User: My target is a DUF2993 domain-containing protein from a Candidatus Fermentithermobacillaceae bacterium, and my starting design is a 74-residue minibinder.

Target: MQIDALSLSLAPREVSALLLSVPLPQGIHLSDVALKDSGLELTVKASFLLNLPVKFRVEVHSHAGSRVSVKVTPPIKPRWLVLRPLIASIPGAMYAGHSIVELDLVSLSKGYLSSVSIQRIVLNRNGLRVDMTGLKSKIGWEEITRKLPW

Starting design: MTEEKVEKAVAFVVSFIIFMFFGDDKAPTYFRARPYEVTKDKDTKSVRFRLTFYIKGNLSITINGNMRIKDEKK

How does the binder sit?

Reply: Its first helix lies along a hydrophobic surface, with binder F12 against target I3, L113, S137 and I144, and binder F21 and F22 against target L18. Its fourth strand pairs with the target's N-terminal strand through backbone hydrogen bonds from binder N64, N66, R68 and K70. These structures, and all binding outcomes here, are computed predictions rather than measurements.

User: What happens with F to V at position 31 of the binder?

Reply: F31, in the first strand, only grazes target P149. The mutation is predicted to be beneficial, and this variant becomes the running best. V31 makes a backbone hydrogen bond with P149, perhaps because a smaller, strand-favoring side chain lets the two backbones meet.

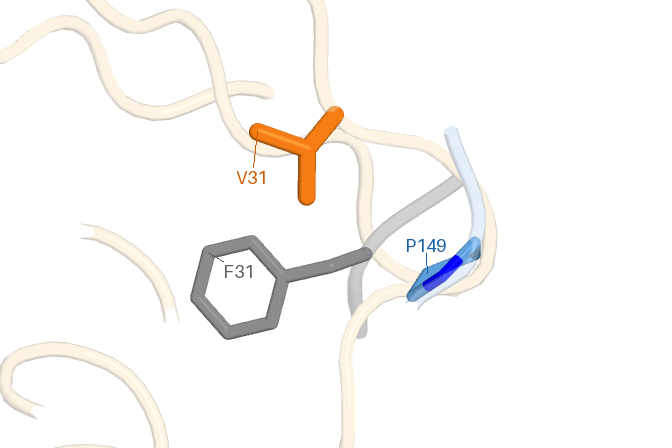
F to V at position 31 beside target P149, with the old side chain gray, the new one orange and target residues blue. Only one of the repeated predictions is pictured each time, with dashes for its possible hydrogen bonds; the discussion ignores those that don't recur across predictions.

User: And F to V at position 16?

Reply: F16, in the helix, rests on target L6, S109 and L113. This variant is predicted to bind more tightly, so the running best now carries both valines. V16 touches only L113, which suggests that the ring was too bulky for the helix to settle comfortably.

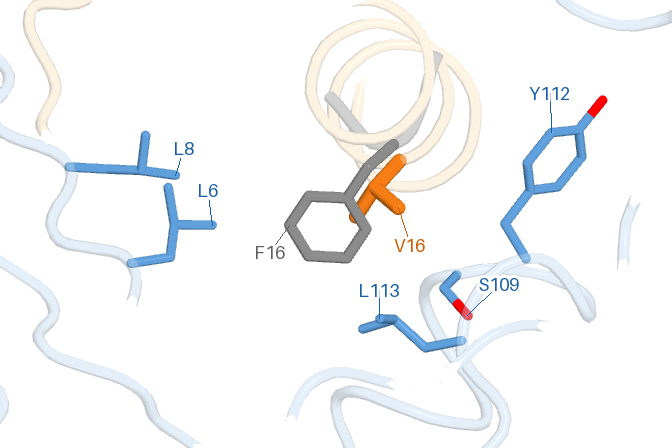
F to V at position 16, with target L6, L8, S109, Y112 and L113.

User: What about V to Y at position 16?

Reply: V16 leans on target L113. Tyrosine gives a poorer predicted binder, and valine stays. Y16 still reaches L113, but binder S15 loses target Y112 as other contacts rearrange. Both aromatic residues fare worse than valine here, pointing to a preference for something compact.

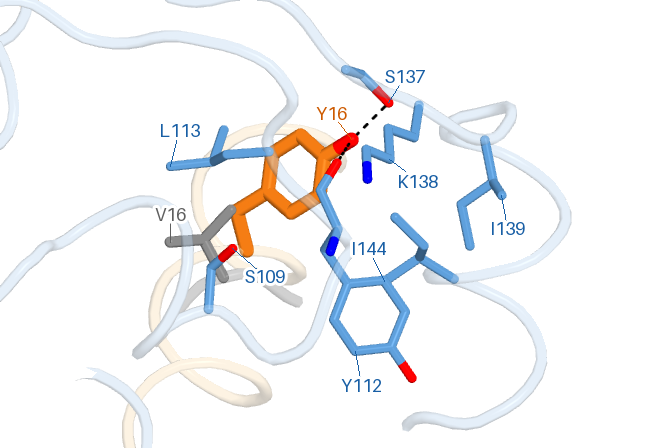
V to Y at position 16, with target S109, Y112, L113 and I144.

User: How does F to M at position 21 fare?

Reply: F21 sits late in the helix, against target L18. The mutation is predicted to be deleterious and is dropped. M21 also touches L18, but a flexible chain probably covers that leucine less well than a flat ring.

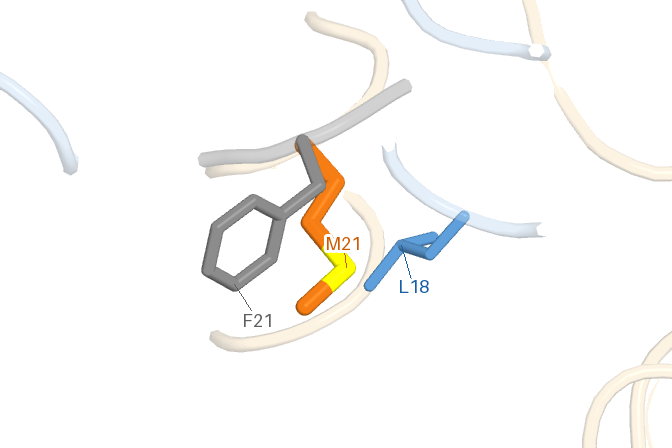
F to M at position 21, beside target L18.

User: Suppose we combine F to R at position 22, K to E at position 26, A to M at position 33 and N to E at position 66?

Reply: Binder F22 touches target L18 and S21, while loop residues K26 and A33 meet target S21 and W150 respectively. N66 pairs with the backbone of target S7. The variant is predicted to bind far more weakly and is discarded. R22 and M33 have no stable contact, E26 moves to target P23, and E66 keeps the backbone bond. Lost hydrophobic packing is a plausible cause, though no mutation is isolated.

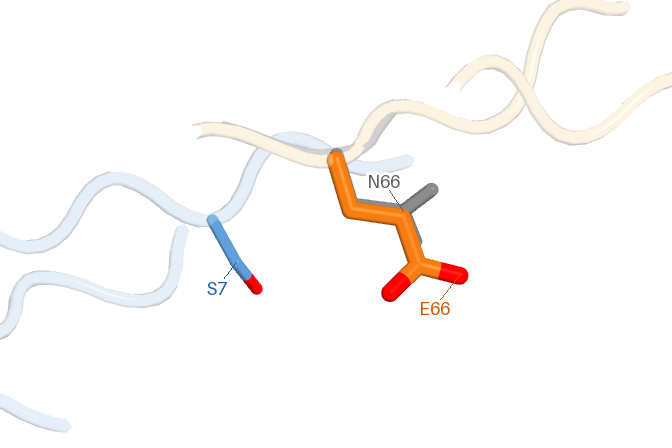
N to E at position 66, beside target S7.

User: What of V to S at position 10, I to R at position 17, S to T at position 60 and K to R at position 70?

Reply: Binder V10, I17 and K70 contact target W150, L8 and D4 respectively, and S60 skims target R13 and E14. The set is predicted to be deleterious and is not kept. The binder shifts: S10 meets target M1, and R17 reaches target Y112, L113 and S137. T60 stays marginal, while R70 bonds to target Q2 and forms a salt bridge with D4. These gains may not repay putting a charge on the hydrophobic face.

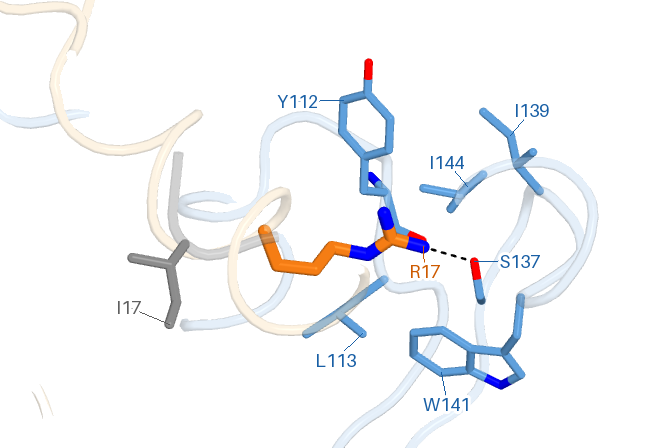
I to R at position 17, with target Y112, L113 and S137.

User: And E to Q at position 4, K to L at position 8, F to Y at position 21 and I to M at position 61?

Reply: Binder E4 has no lasting contact, K8 touches target W141, F21 touches target L18, and I61 covers target A17 and L18. This is a much poorer predicted binder, so the running best stands. Q4 remains free, L8 adds target M1, and M61 meets target E14 and L18. Y21 adds target V22 and hydrogen bonds to L18 and S21. The contacts do not readily explain so large a drop.

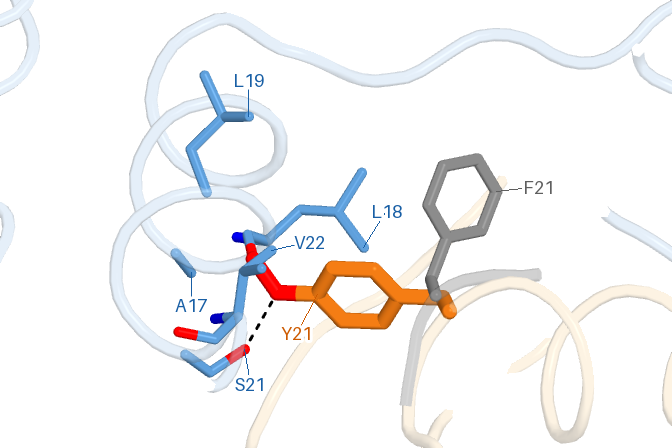
F to Y at position 21, with target L18, S21 and V22.

User: What does F to W at position 21 do alone?

Reply: F21's partner is target L18. The mutation is predicted to be neutral, and phenylalanine is retained. W21 keeps L18 and extends to target V22. Given the methionine result, a ring seems useful here, with no advantage in enlarging it.

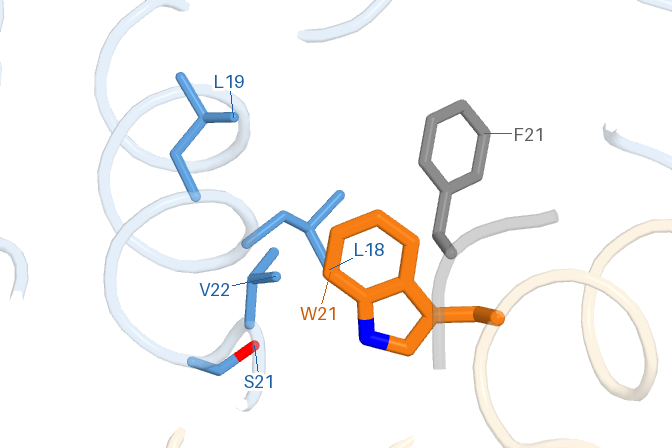
F to W at position 21, with target L18, L19, S21 and V22.

User: How about E to Q at position 4, F to M at position 22, I to F at position 63 and G to R at position 65?

Reply: Binder E4 is free, and F22 lies on target L18 and S21. In the fourth strand, I63 covers target L8 and L10, and G65 brushes target S7 and L8. The combination is predicted to be strongly deleterious and is set aside. No reliable binding arrangement emerges, so crowding of the paired strands is only a guess.

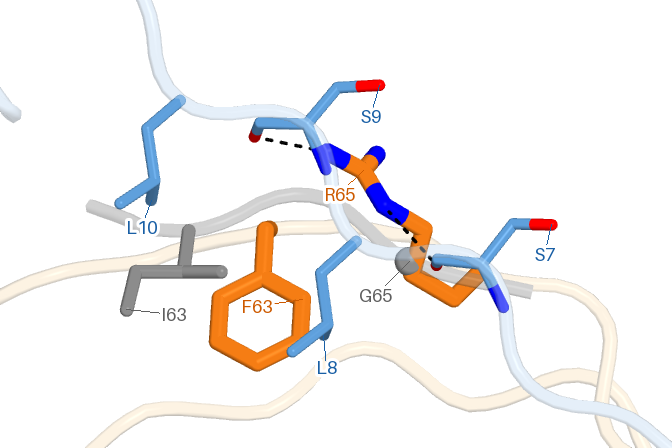
G to R at position 65 and I to F at position 63, with target S7 through L10.

User: What follows from A to R at position 11, F to L at position 12, Y to W at position 30 and I to L at position 63?

Reply: Binder A11 and Y30 touch target W150, F12 spans target M1, I3, L113 and S137, and I63 meets target L8 and L10. Predicted binding is far weaker, and nothing is carried forward. R11 adds target T145, but L12 touches only target W141, W30 merely grazes target P149, and L63 loses target L8. Thinner packing at several sites probably adds up.

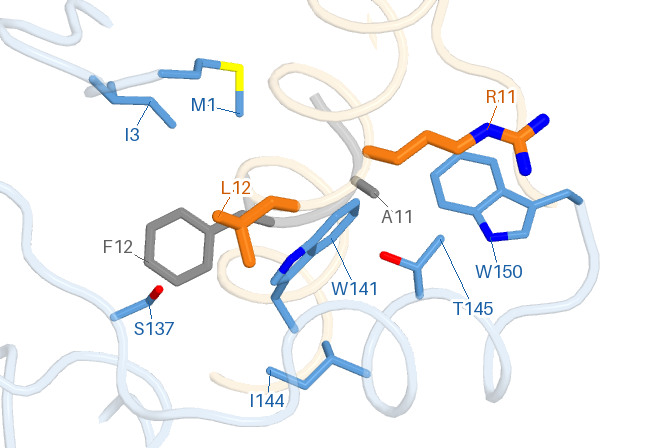
F to L at position 12 and A to R at position 11, with target M1, I3, W141, T145 and W150.

User: And F to M at position 19, M to I at position 20, A to I at position 33 and R to L at position 68?

Reply: Binder F19 rests on target Y112, M20 on target L108 and S109, and A33 on target W150. R68 pairs with target D4 and A5. Together the mutations are predicted to be neutral, leaving the running best unchanged. M19 adds target S109 and K110, and the others keep their partners, so these sites appear fairly tolerant.

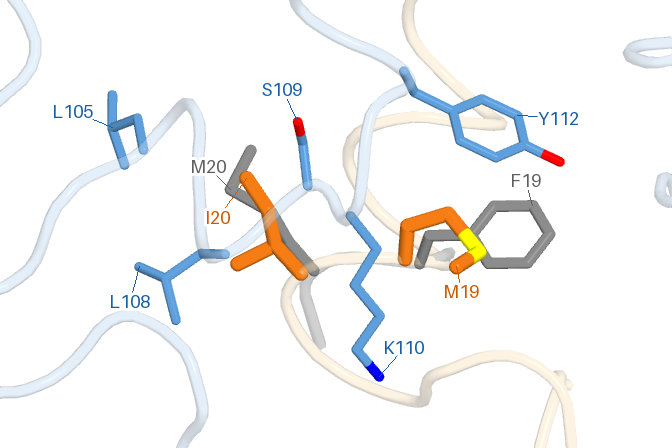
F to M at position 19 and M to I at position 20, with target L108, S109, K110 and Y112.

User: What about Y to W at position 30, F to I at position 49, N to Q at position 64 and G to A at position 65?

Reply: Binder Y30 touches target W150, and F49, in the third strand, covers target L6 and L8. N64 pairs with target S9, while G65 lies lightly on target S7 and L8. The variant is a far poorer predicted binder and is dropped. Its placement is too uncertain to read contacts from. Both variants that replace G65 share this problem, but each carries other mutations too.

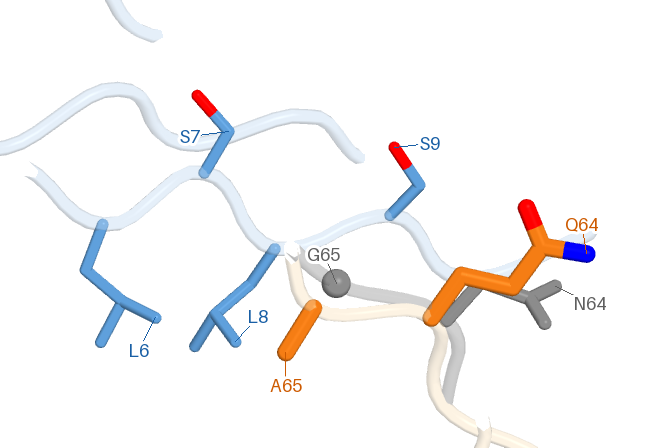
N to Q at position 64 and G to A at position 65, with target L6 through S9.

User: How does I to L at position 17 turn out?

Reply: I17 points from the helix onto target L8. The variant is predicted to bind more weakly, so isoleucine stays. L17 keeps that contact, but binder K8, F12 and F22 each lose a partner. The different branching may nudge the helix.

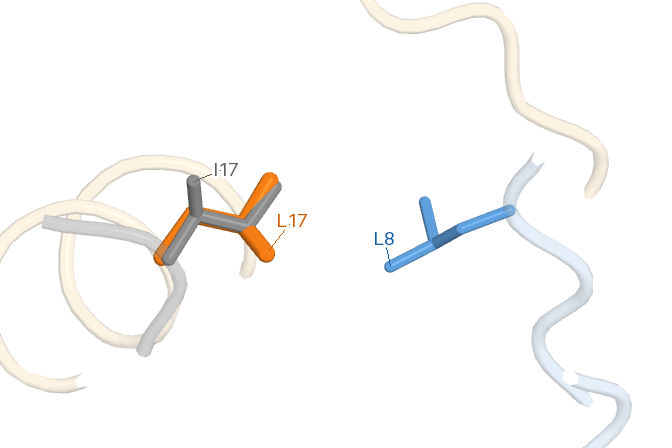
I to L at position 17, beside target L8.

User: And V to I at position 6, Y to K at position 30, V to A at position 31 and R to I at position 68?

Reply: Binder V6 has no regular partner, Y30 touches target W150, V31 bonds to target P149, and R68 pairs with target D4 and A5. This set is predicted to be deleterious and is left behind. I6 stays free and I68 preserves the pairing, but K30 loses its contact and A31 its bond. A looser hold on the target's tail is the likely cost.

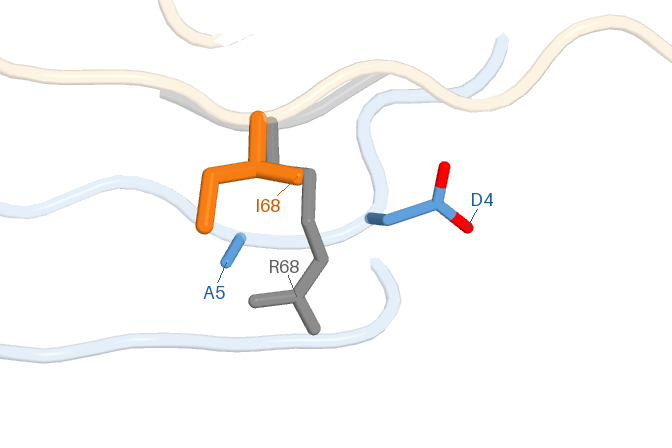
R to I at position 68, with target D4 and A5.

User: What does A to S at position 11 do?

Reply: A11, in the helix, sits against target W150. Serine makes a poorer predicted binder and is not adopted. S11 still touches W150, but its hydroxyl may suit this nonpolar spot less well, and serine is less favorable in helices.

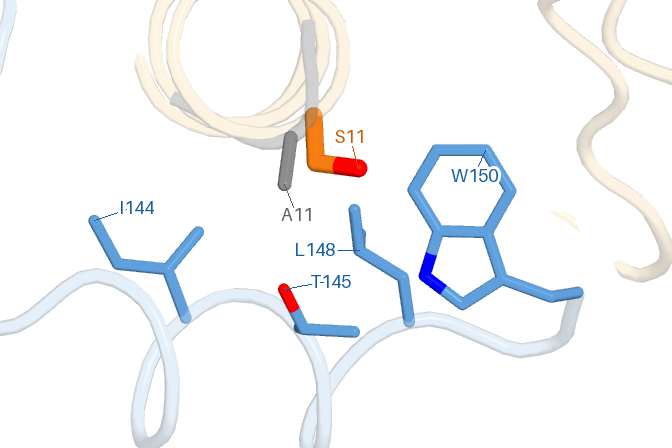
A to S at position 11, with target I144, T145, L148 and W150.

User: And I to A at position 63?

Reply: I63 bridges target L8 and L10. Predicted binding weakens, and the running best stands. A63 reaches only L10, probably leaving a gap beside the paired strands.

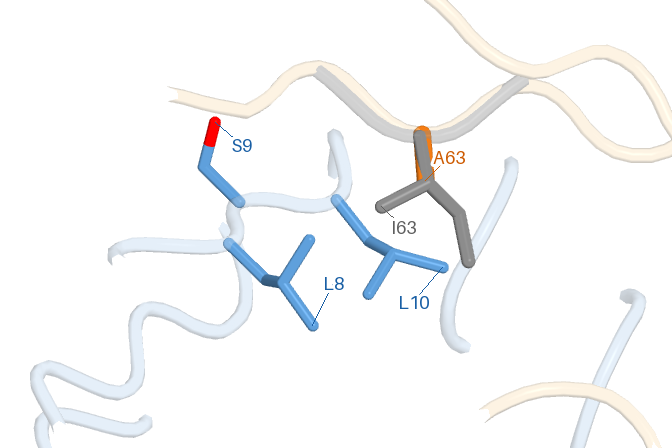
I to A at position 63, with target L8, S9 and L10.

User: What about I to W at position 63?

Reply: Again the starting point is isoleucine on target L8 and L10. This mutation is predicted to be strongly deleterious and is discarded. W63 keeps both and adds target L18, while contacts along the binder's helix rearrange. The ring probably overfills a space that alanine underfills.

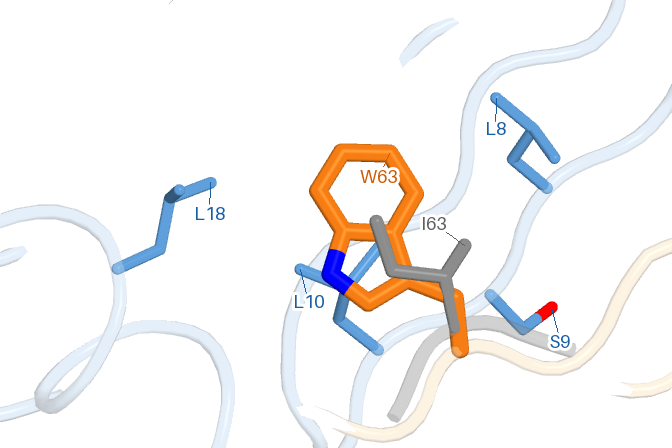
I to W at position 63, with target L8, L10 and L18.

User: How does A to V at position 11 fare?

Reply: A11 contacts target W150. With valine, the design is predicted to bind more weakly, so alanine remains. V11 adds target W141, but binder A33 loses W150. Serine and valine are both larger than alanine and poorer helix formers, and either property could matter.

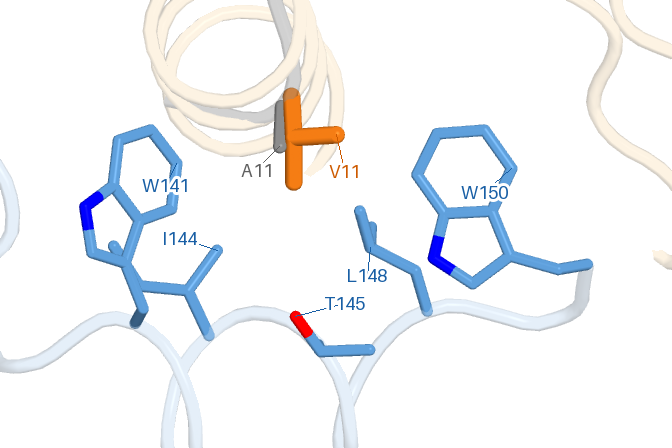
A to V at position 11, with target W141, L148 and W150.

User: And S to F at position 15, F to M at position 19, M to I at position 20 and K to R at position 70?

Reply: Binder S15 and F19 touch target Y112, M20 meets target L108 and S109, and K70 rests on target D4. This is a better predicted binder and becomes the running best. F15 spans target Y112, I144, K147 and L148. M19 adds target S109 and a backbone hydrogen bond to K110, I20 keeps its partners, and R70 forms a salt bridge with target D4. Filling the hydrophobic space around position 15 may help, but no variant separates that from the other mutations.

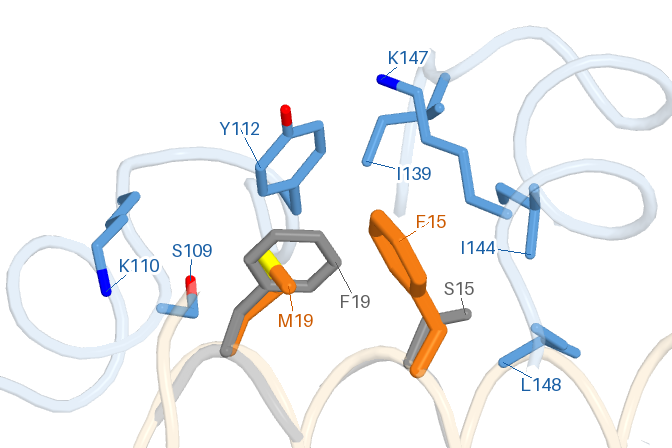
F to M at position 19 and S to F at position 15, with target K110, Y112, I144, K147 and L148.

User: Which design is best overall?

Reply: The one carrying V31, V16, F15, M19, I20 and R70, which is predicted to bind far more tightly than the start: MTEEKVEKAVAFVVFVIIMIFFGDDKAPTYVRARPYEVTKDKDTKSVRFRLTFYIKGNLSITINGNMRIRDEKK

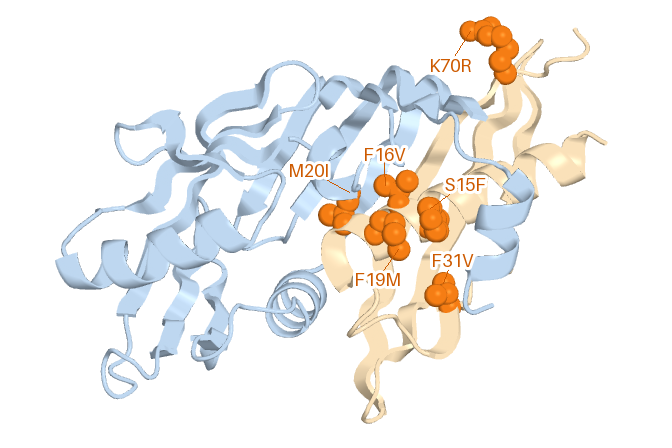
The final complex, with the target pale blue, the binder pale orange and side chains that differ from the start as orange spheres.

User: What does this target want from a binder?

Reply: The predictions favor a hydrophobic helix face with carefully matched sizes. On the binder, that means alanine at 11, compact valine at 16, isoleucine at 17, and phenylalanine or tryptophan at 21. Phenylalanines at 12, 15 and 22 also carry the interface, though their support comes from combined mutations.

They also favor backbone pairing with both ends of the target. Binder V31 holds target P149, with Y30 against target W150. The fourth strand follows the target's N-terminal strand, with medium-sized I63 over target L8 and L10 and R70 near target D4. Keeping binder F49 and G65 looks prudent.

The predictions disfavor aromatics at binder position 16, very small or very large residues at 63 and, less certainly, charges on the hydrophobic face. Extra contacts alone are a poor guide, since several side chains reach more of the target while predicted binding weakens.